Student: The target is a DUF2730 domain-containing protein from Sapientia aquatica: MQTGVMLVIGIYTWVIGRYSATAKEVMELQLRILSLEEKIRHLPDINVVQELAGDMKSMQSQLQALRDSITPLTRSVDRVNDYLLNHK

The starting minibinder is: SIPLPKEIVDLHQQAINDAMAILANPPSPDEAKKKLRKIIRTSLEKVADKLEAAGDDDDDDEMAAVAAKIKKHLQ

This is the structural model for those sequences.
């Protein structure tokens, strides 16, 4: 009984910690995109266009990785919340 | 709460995809600049609004600070 409660608390704490880390990564992404908007002002310089294409490809990859991280975390939180509320 | 990071990622994902489509088949440099800026600024405005609303509701100073920084940049 007490062991099961400690395991649920431990899992919930770990999931919440992972969400906090992911939220920080999302915040950093927002700052990168803000910087990207500033960089667009310097078009039509061809060097800026090449940098933008590279930056956007990098951000596309980062966005996909964040997407892949968030979906499992949302499912894990839902499962833990359902367990804590005894809904299945 | 939990949906907010996904909403933000989805908004930026759509904007970056649209911007990459522009760069893959670019119009004139001046038109590309206008379209790219509009795409990115629109996404940033929506994200700033969501962060501001979430920060007010949750008293999350970090979210509100990022939202204010974005809105100041867009002025």
């Amino acid at each position: 009984m007490q062991t099961g409660v400690m395991l649920v608390i431990g899992i919930y704490t770990w999931v919440i910690g992972r969400y906090s880390a992911t939220a920080k990564e999302v915040m950093e992404l927002q700052l990168r995109i803000l910087s990207l908007e500033e960089k667009i002002r310097h078009l039509p310089d061809i060097n800026v266009v090449q940098e933008l294409a590279g930056d956007m490809k990098s951000m596309q990859s980062q966005l996909q990785a964040l997407r892949d991280s968030i979906t499992p975390l949302t499912r894990s939180v839902d499962r833990v919340n359902d367990y804590l509320l005894n809904h299945k | 709460s939990i949906p907010l990071p996904k909403e933000i990622v989805d908004l930026h994902q759509q904007a970056i995809n649209d911007a990459m489509a522009i760069l893959a088949n670019p119009p004139s440099p001046d038109e590309a600049k206008k379209k790219l800026r509009k795409i990115i600024r629109t996404s940033l405005e929506k994200v700033a609004d969501k962060l501001e609303a979430a920060g007010d509701d949750d008293d999350d100073d970090e979210m509100a600070a990022v939202a204010a920084k974005i809105k100041k940049h867009l002025q």

Tutor: All structures and changes in binding here are predicted, not measured.

Student: Is I2->L/D30->S/S43->Y predicted to make this binder stickier?

Tutor: No, far less sticky. Binder I2, in helix 1, grazes target Y19 and V77, while D30 and S43 in helix 2 make no steady contact. The variant has no reliable pose, so I can't single out a cause.

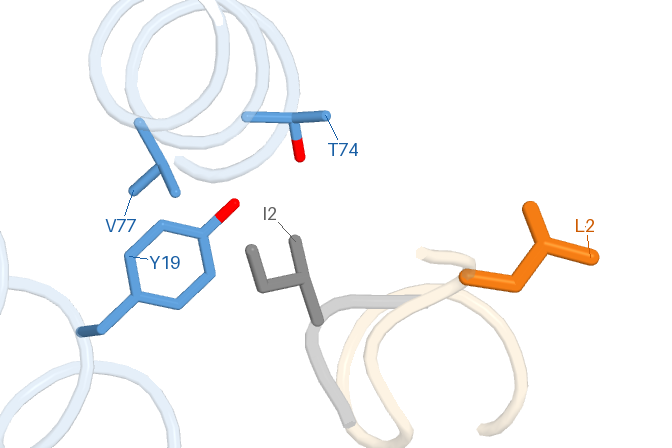
I2->L overlaid on the earlier pose near target Y19, T74 and V77, with the old side chain gray, the new orange and target residues blue. Each close-up shows one of several predicted models, with close polar atoms joined by dashes; only those that persist from model to model count as bonds in the text.

Student: I'm curious whether P5->L/S43->Y/V47->S is expected to hold the target more firmly than the starting design.

Tutor: Yes, more firmly, and it becomes the working design. In helix 1, P5 only brushes target V26 and I70, whereas L5 rests against Y19, A23 and V26. Y43 gains contact with target I33, and S47 replaces valine's packing on target Q30 with hydrogen bonds. Covering greasy surface and pairing a polar amide could both help, but the credit is shared.

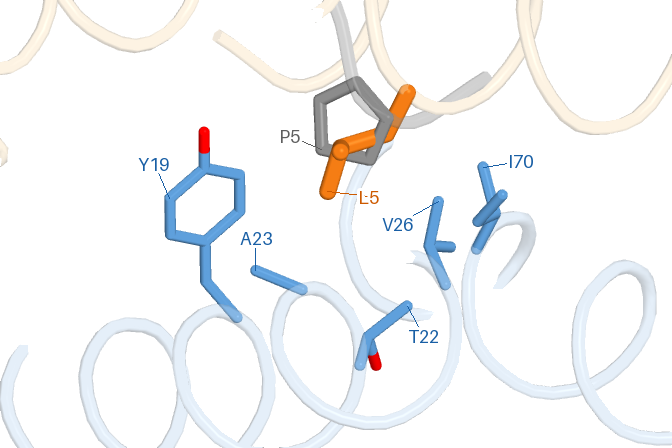
P5->L beside target Y19, A23 and V26.

Student: Is predicted binding better after I8->Y/K33->I/E62->Y, or not?

Tutor: It's far worse, with no dependable pose. Binder I8 in helix 1 lies against target V26 and Q30. K33 in helix 2 forms a salt bridge with target D45, and E62 in helix 3 forms one with target K24. Neither replacement can keep its charge pair, which may contribute.

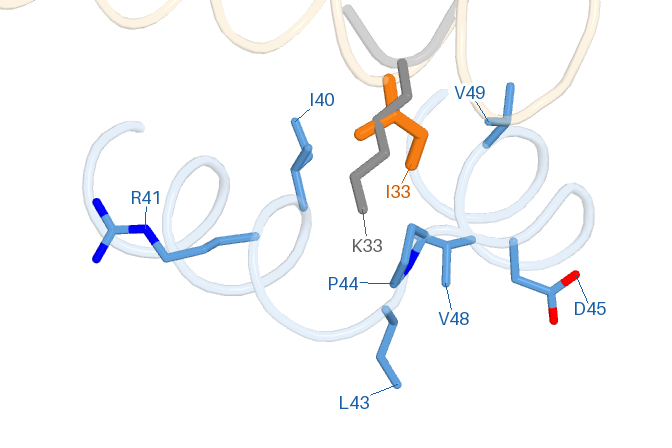
K33->I near target I40, L43 and D45.

Student: Rate K6->Q in the predictions: helps, hurts, or neutral?

Tutor: It helps greatly and joins the working design. Both side chains sit against target I70 from helix 1, while binder Q13 now also leans on target R67. Removing a positive charge near that arginine may ease repulsion, though the contacts alone don't explain so large a gain.

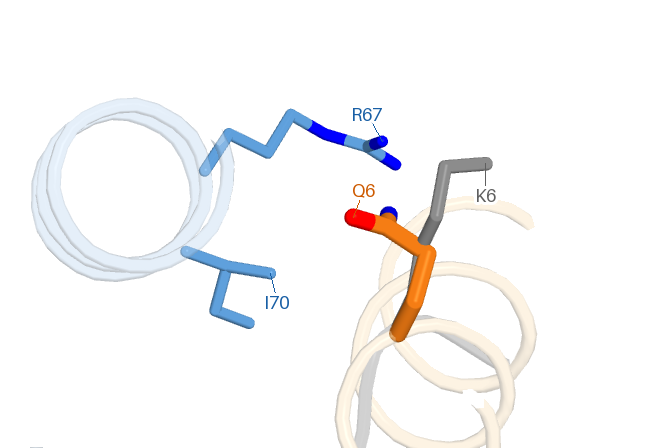
K6->Q beside target R67 and I70.

Student: Does I2->H/R37->V/E62->S make the modelled binder stickier?

Tutor: No, far less sticky, and no pose is trustworthy. The variant puts a polar ring where binder I2 meets target Y19 and L73. It also removes the salt bridges from R37, in helix 2, to target E37 and from E62 to target K24. Any of these could matter.

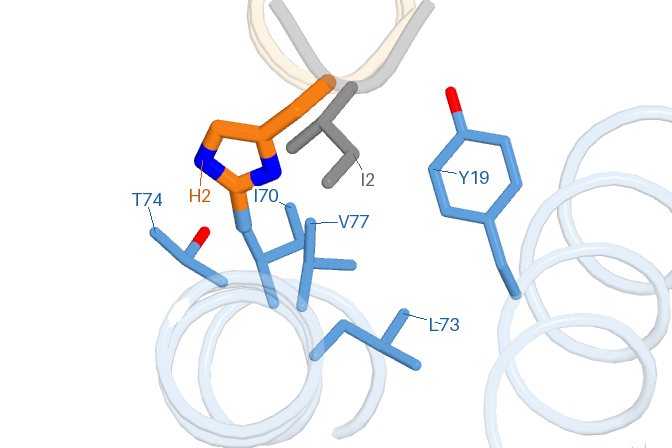
I2->H near target Y19 and L73.

Student: Would K33->R be expected to grip more firmly than the working design?

Tutor: No, less firmly. The lysine hydrogen-bonds to the backbone of target R41 and L43 and pairs with D45. Arginine touches target I40 and L43 but loses those polar links. The charge is unchanged, so the site probably suits lysine's compact tip better than a broad guanidinium group.

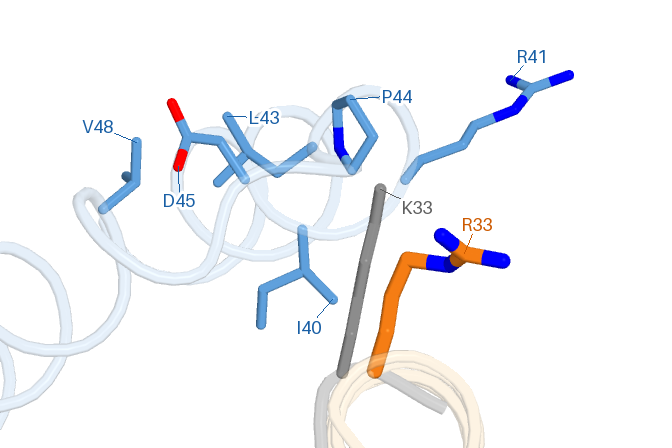
K33->R among target I40, R41, L43 and D45.

Student: Is computed binding better after S1->V/K33->R/I40->Y?

Tutor: No, it's far worse, without a credible pose. Binder S1, at the chain's tip, makes a backbone hydrogen bond to target Y19, and binder I40 in helix 2 fits against target L36 and E37. K33->R already costs something alone, and a bulky tyrosine might add crowding.

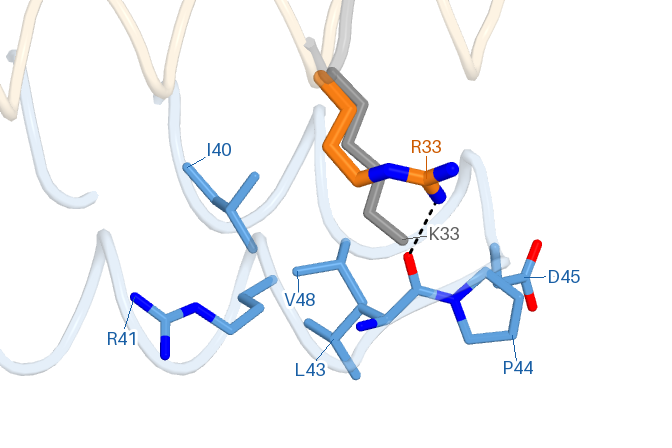
K33->R near target R41, L43 and D45.

Student: How do the predictions rate D30->W/V66->I/L74->M?

Tutor: It hurts. W30 removes a negative charge near target D45 but hardly touches it. In helix 3, I66 meets target M27 and L31 just as valine does, and M74 loses a faint contact with target L34. Binder I8, H12 and S47 also lose contacts with target Q30, so the added bulk may shift the fit.

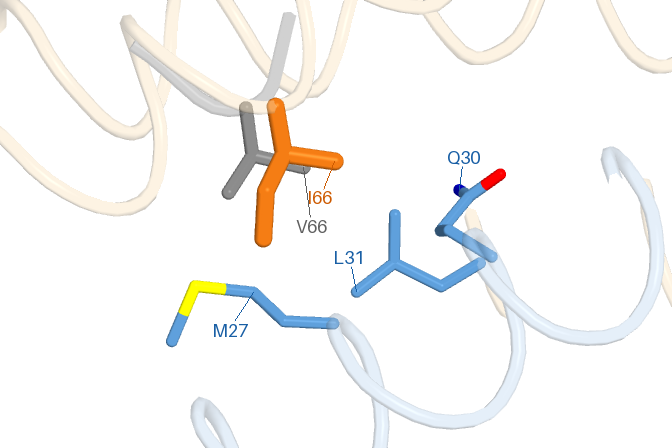
V66->I beside target M27, Q30 and L31.

Student: Is H12->G/A19->S/D30->S predicted to be stickier?

Tutor: Yes, stickier, and all three enter the working design. In helix 1, G12 gives up histidine's packing on target Q30, I33 and L63, while S19 keeps alanine's contact with target M56. S30 removes the like charge near target D45. Binder Q13 and N17 gain hydrogen bonds to target Q64 and Q60. Less repulsion or a better-seated helix could explain it, but no substitution is isolated.

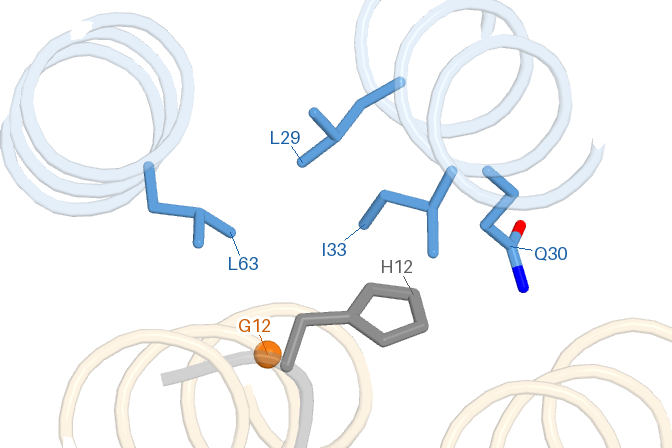
H12->G near target Q30, I33 and L63.

Student: I'd appreciate your insight on whether V66->F leaves the target more firmly bound in the model.

Tutor: No, less firmly. Phenylalanine keeps valine's contacts with target M27 and L31 and reaches Q30. However, binder I8 loses target Q30, and Q13 loses its hydrogen bond to target Q64 and its packing on R67. I infer that the ring nudges helix 1 out of place.

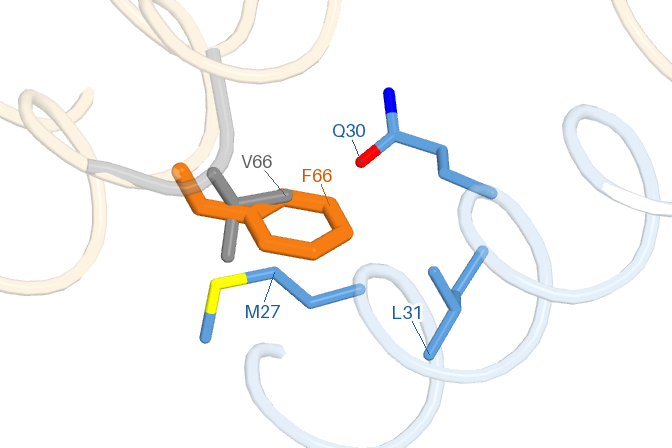
V66->F against target M27, Q30 and L31.

Student: Does predicted binding improve after L5->R, or not?

Tutor: It's far worse. Arginine still reaches target Y19, A23 and V26, and adds hydrogen bonds to Y19 and T22, but binder I8 loses target V26 and Q30. Placing a charge on this largely nonpolar patch probably costs more than the new bonds repay.

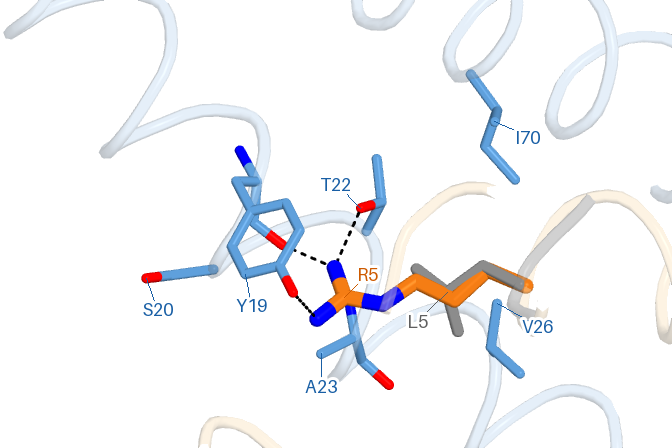
L5->R beside target Y19, T22, A23 and V26.

Student: Helps, hurts, or neutral: what's the prediction for L23->F/A48->N/H73->F?

Tutor: Hurts. At the end of helix 1, F23 adds target A53 to leucine's contacts with V49, L52 and M56. N48 in helix 2 loses a slight touch on target Q30. In helix 3, F73 spreads over more surface but cannot keep histidine's hydrogen bond to target E37. A greasy ring may suit that charged patch poorly, though the blame can't be divided.

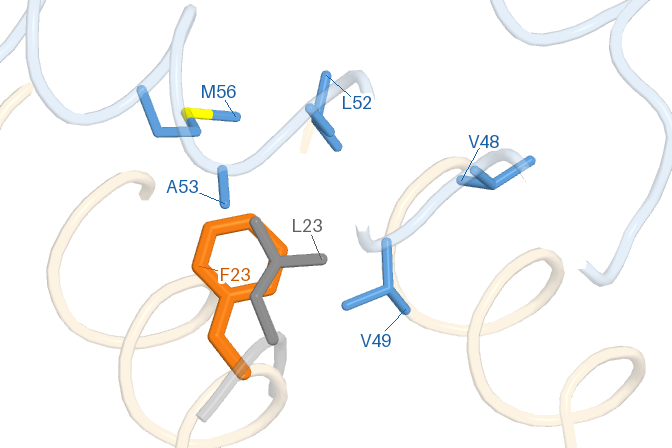
L23->F near target V49, L52, A53 and M56.

Student: Does S30->G make the binder stickier in the model?

Tutor: No, about equally sticky, so serine stays. Both residues only skim target D45, suggesting that the hydroxyl contributes little. If this position helped earlier, losing the acid is the likelier reason.

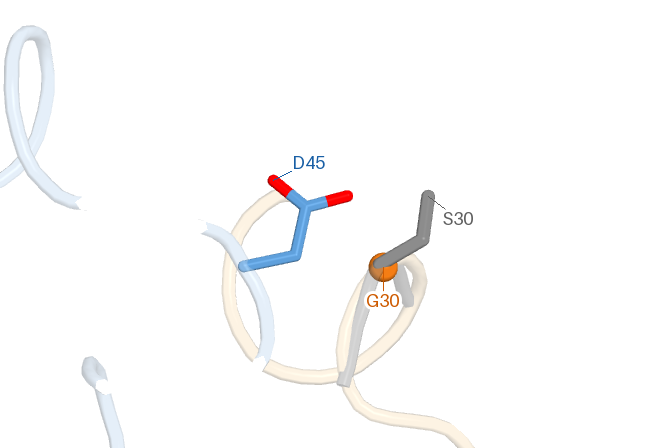
S30->G near target D45.

Student: I wonder whether N17->T is expected to give a firmer hold.

Tutor: No, about as firm, and asparagine stays. Its hydrogen bond from helix 1 to target Q60 becomes a glancing contact with threonine. That bond seems dispensable, perhaps because water can satisfy the same groups.

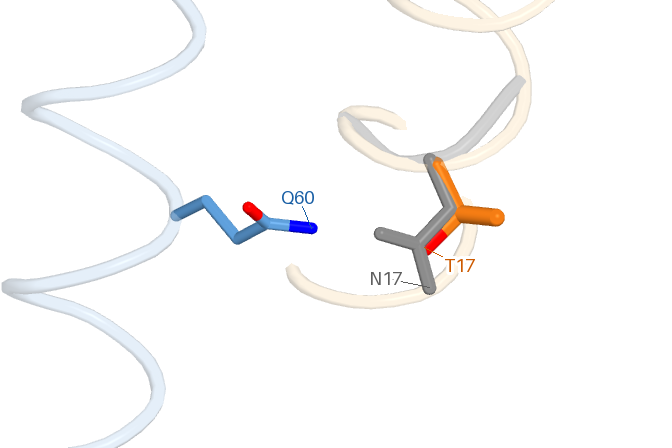
N17->T beside target Q60.

Student: Is modelled binding better after L23->I?

Tutor: Not better; it's essentially unchanged, so leucine remains. Isoleucine keeps target V49, L52 and M56 and adds A53, so this greasy patch apparently accepts either shape. Binder H73 also loses its hydrogen bond to target E37, which cautions against blaming that bond for the earlier setback.

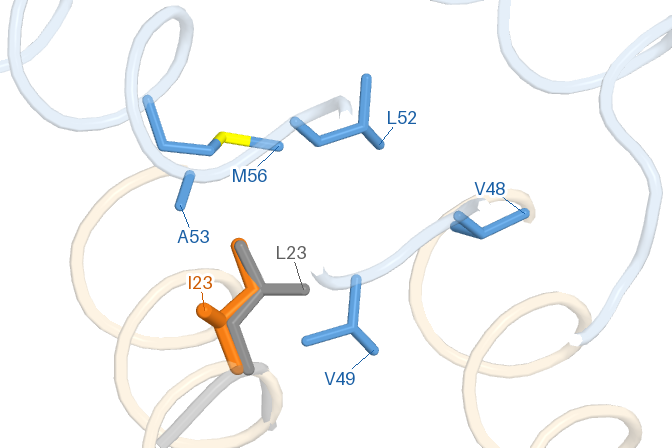
L23->I against target V49, L52, A53 and M56.

Student: Rate L5->N/R41->H/A48->D by its predicted effect.

Tutor: It hurts badly, leaving no convincing pose. Asparagine brings a polar group to leucine's patch on target Y19, A23 and V26. Binder R41 in helix 2 has a salt bridge to target E37 that histidine is unlikely to keep, and D48 puts a charge near target Q30. Each is a plausible cost.

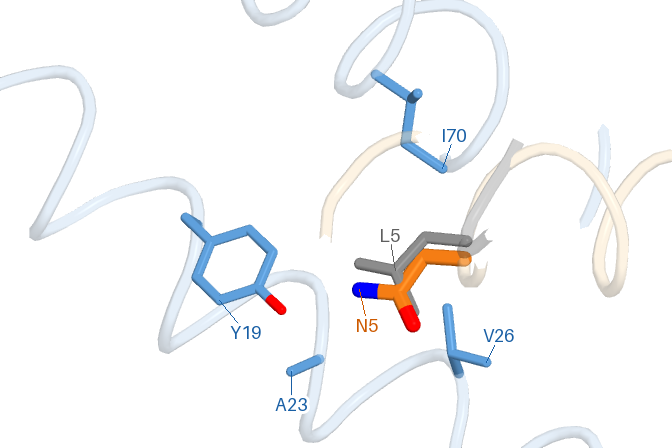
L5->N near target Y19, A23 and V26.

Student: Should S1->G/L51->F/E62->I be stickier, going by the predictions?

Tutor: No, less sticky. G1 loses the backbone hydrogen bond to target Y19. In helix 2, F51 contacts target Q30 instead of leucine's partner M27, while binder S47 loses its backbone bond to Q30. I62 still touches target M27 but forfeits the salt bridge to K24. These lost polar links may add up.

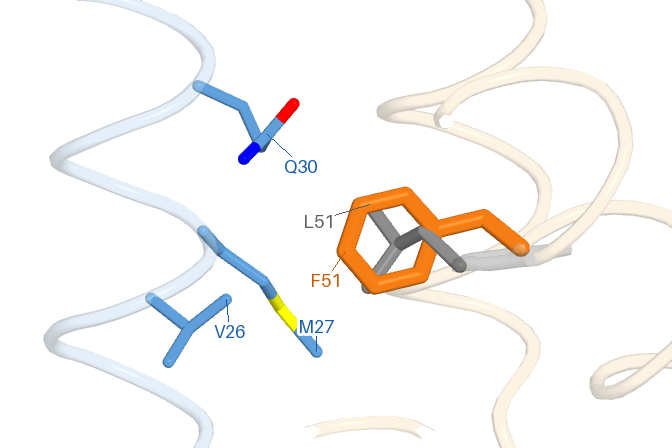
L51->F near target V26, M27 and Q30.

Student: Which design comes out best overall?

Tutor: The one carrying P5->L/K6->Q/H12->G/A19->S/D30->S/S43->Y/V47->S, predicted to bind far better than the start: SIPLLQEIVDLGQQAINDSMAILANPPSPSEAKKKLRKIIRTYLEKSADKLEAAGDDDDDDEMAAVAAKIKKHLQ

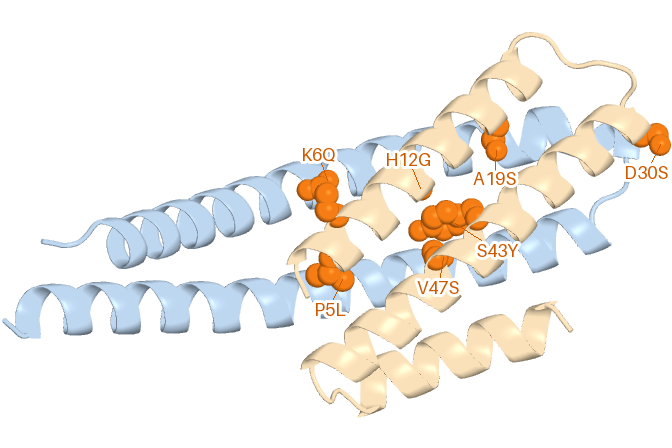
The final complex, with the target pale blue, the binder pale orange and side chains that differ from the start as orange spheres.

Student: What does this target want from a binder?

Tutor: The predictions favor nonpolar side chains along its greasy helical surfaces: binder L5 on target Y19, A23 and V26, V9 and I16 around target L63, leucine or isoleucine at 23 on target V49, L52 and M56, L44 on target I33 and L34, and a modest valine at 66 on target M27 and L31.

Among polar positions, they favor neutral glutamine over lysine at binder 6, and lysine at 33 for target D45 and the nearby backbone. The best design also pairs binder D10 and Q13 with target R67, S47 with target Q30, R37 and R41 with target E37, and E62 with target K24, although none of these is tested alone. Binder 17 tolerates threonine, and 30 accepts serine or glycine.

They disfavor arginine at binder 5 or 33, phenylalanine at 66, and possibly an acid at 30. Extra contacts at one position seem to be a poor trade when they loosen the fit elsewhere.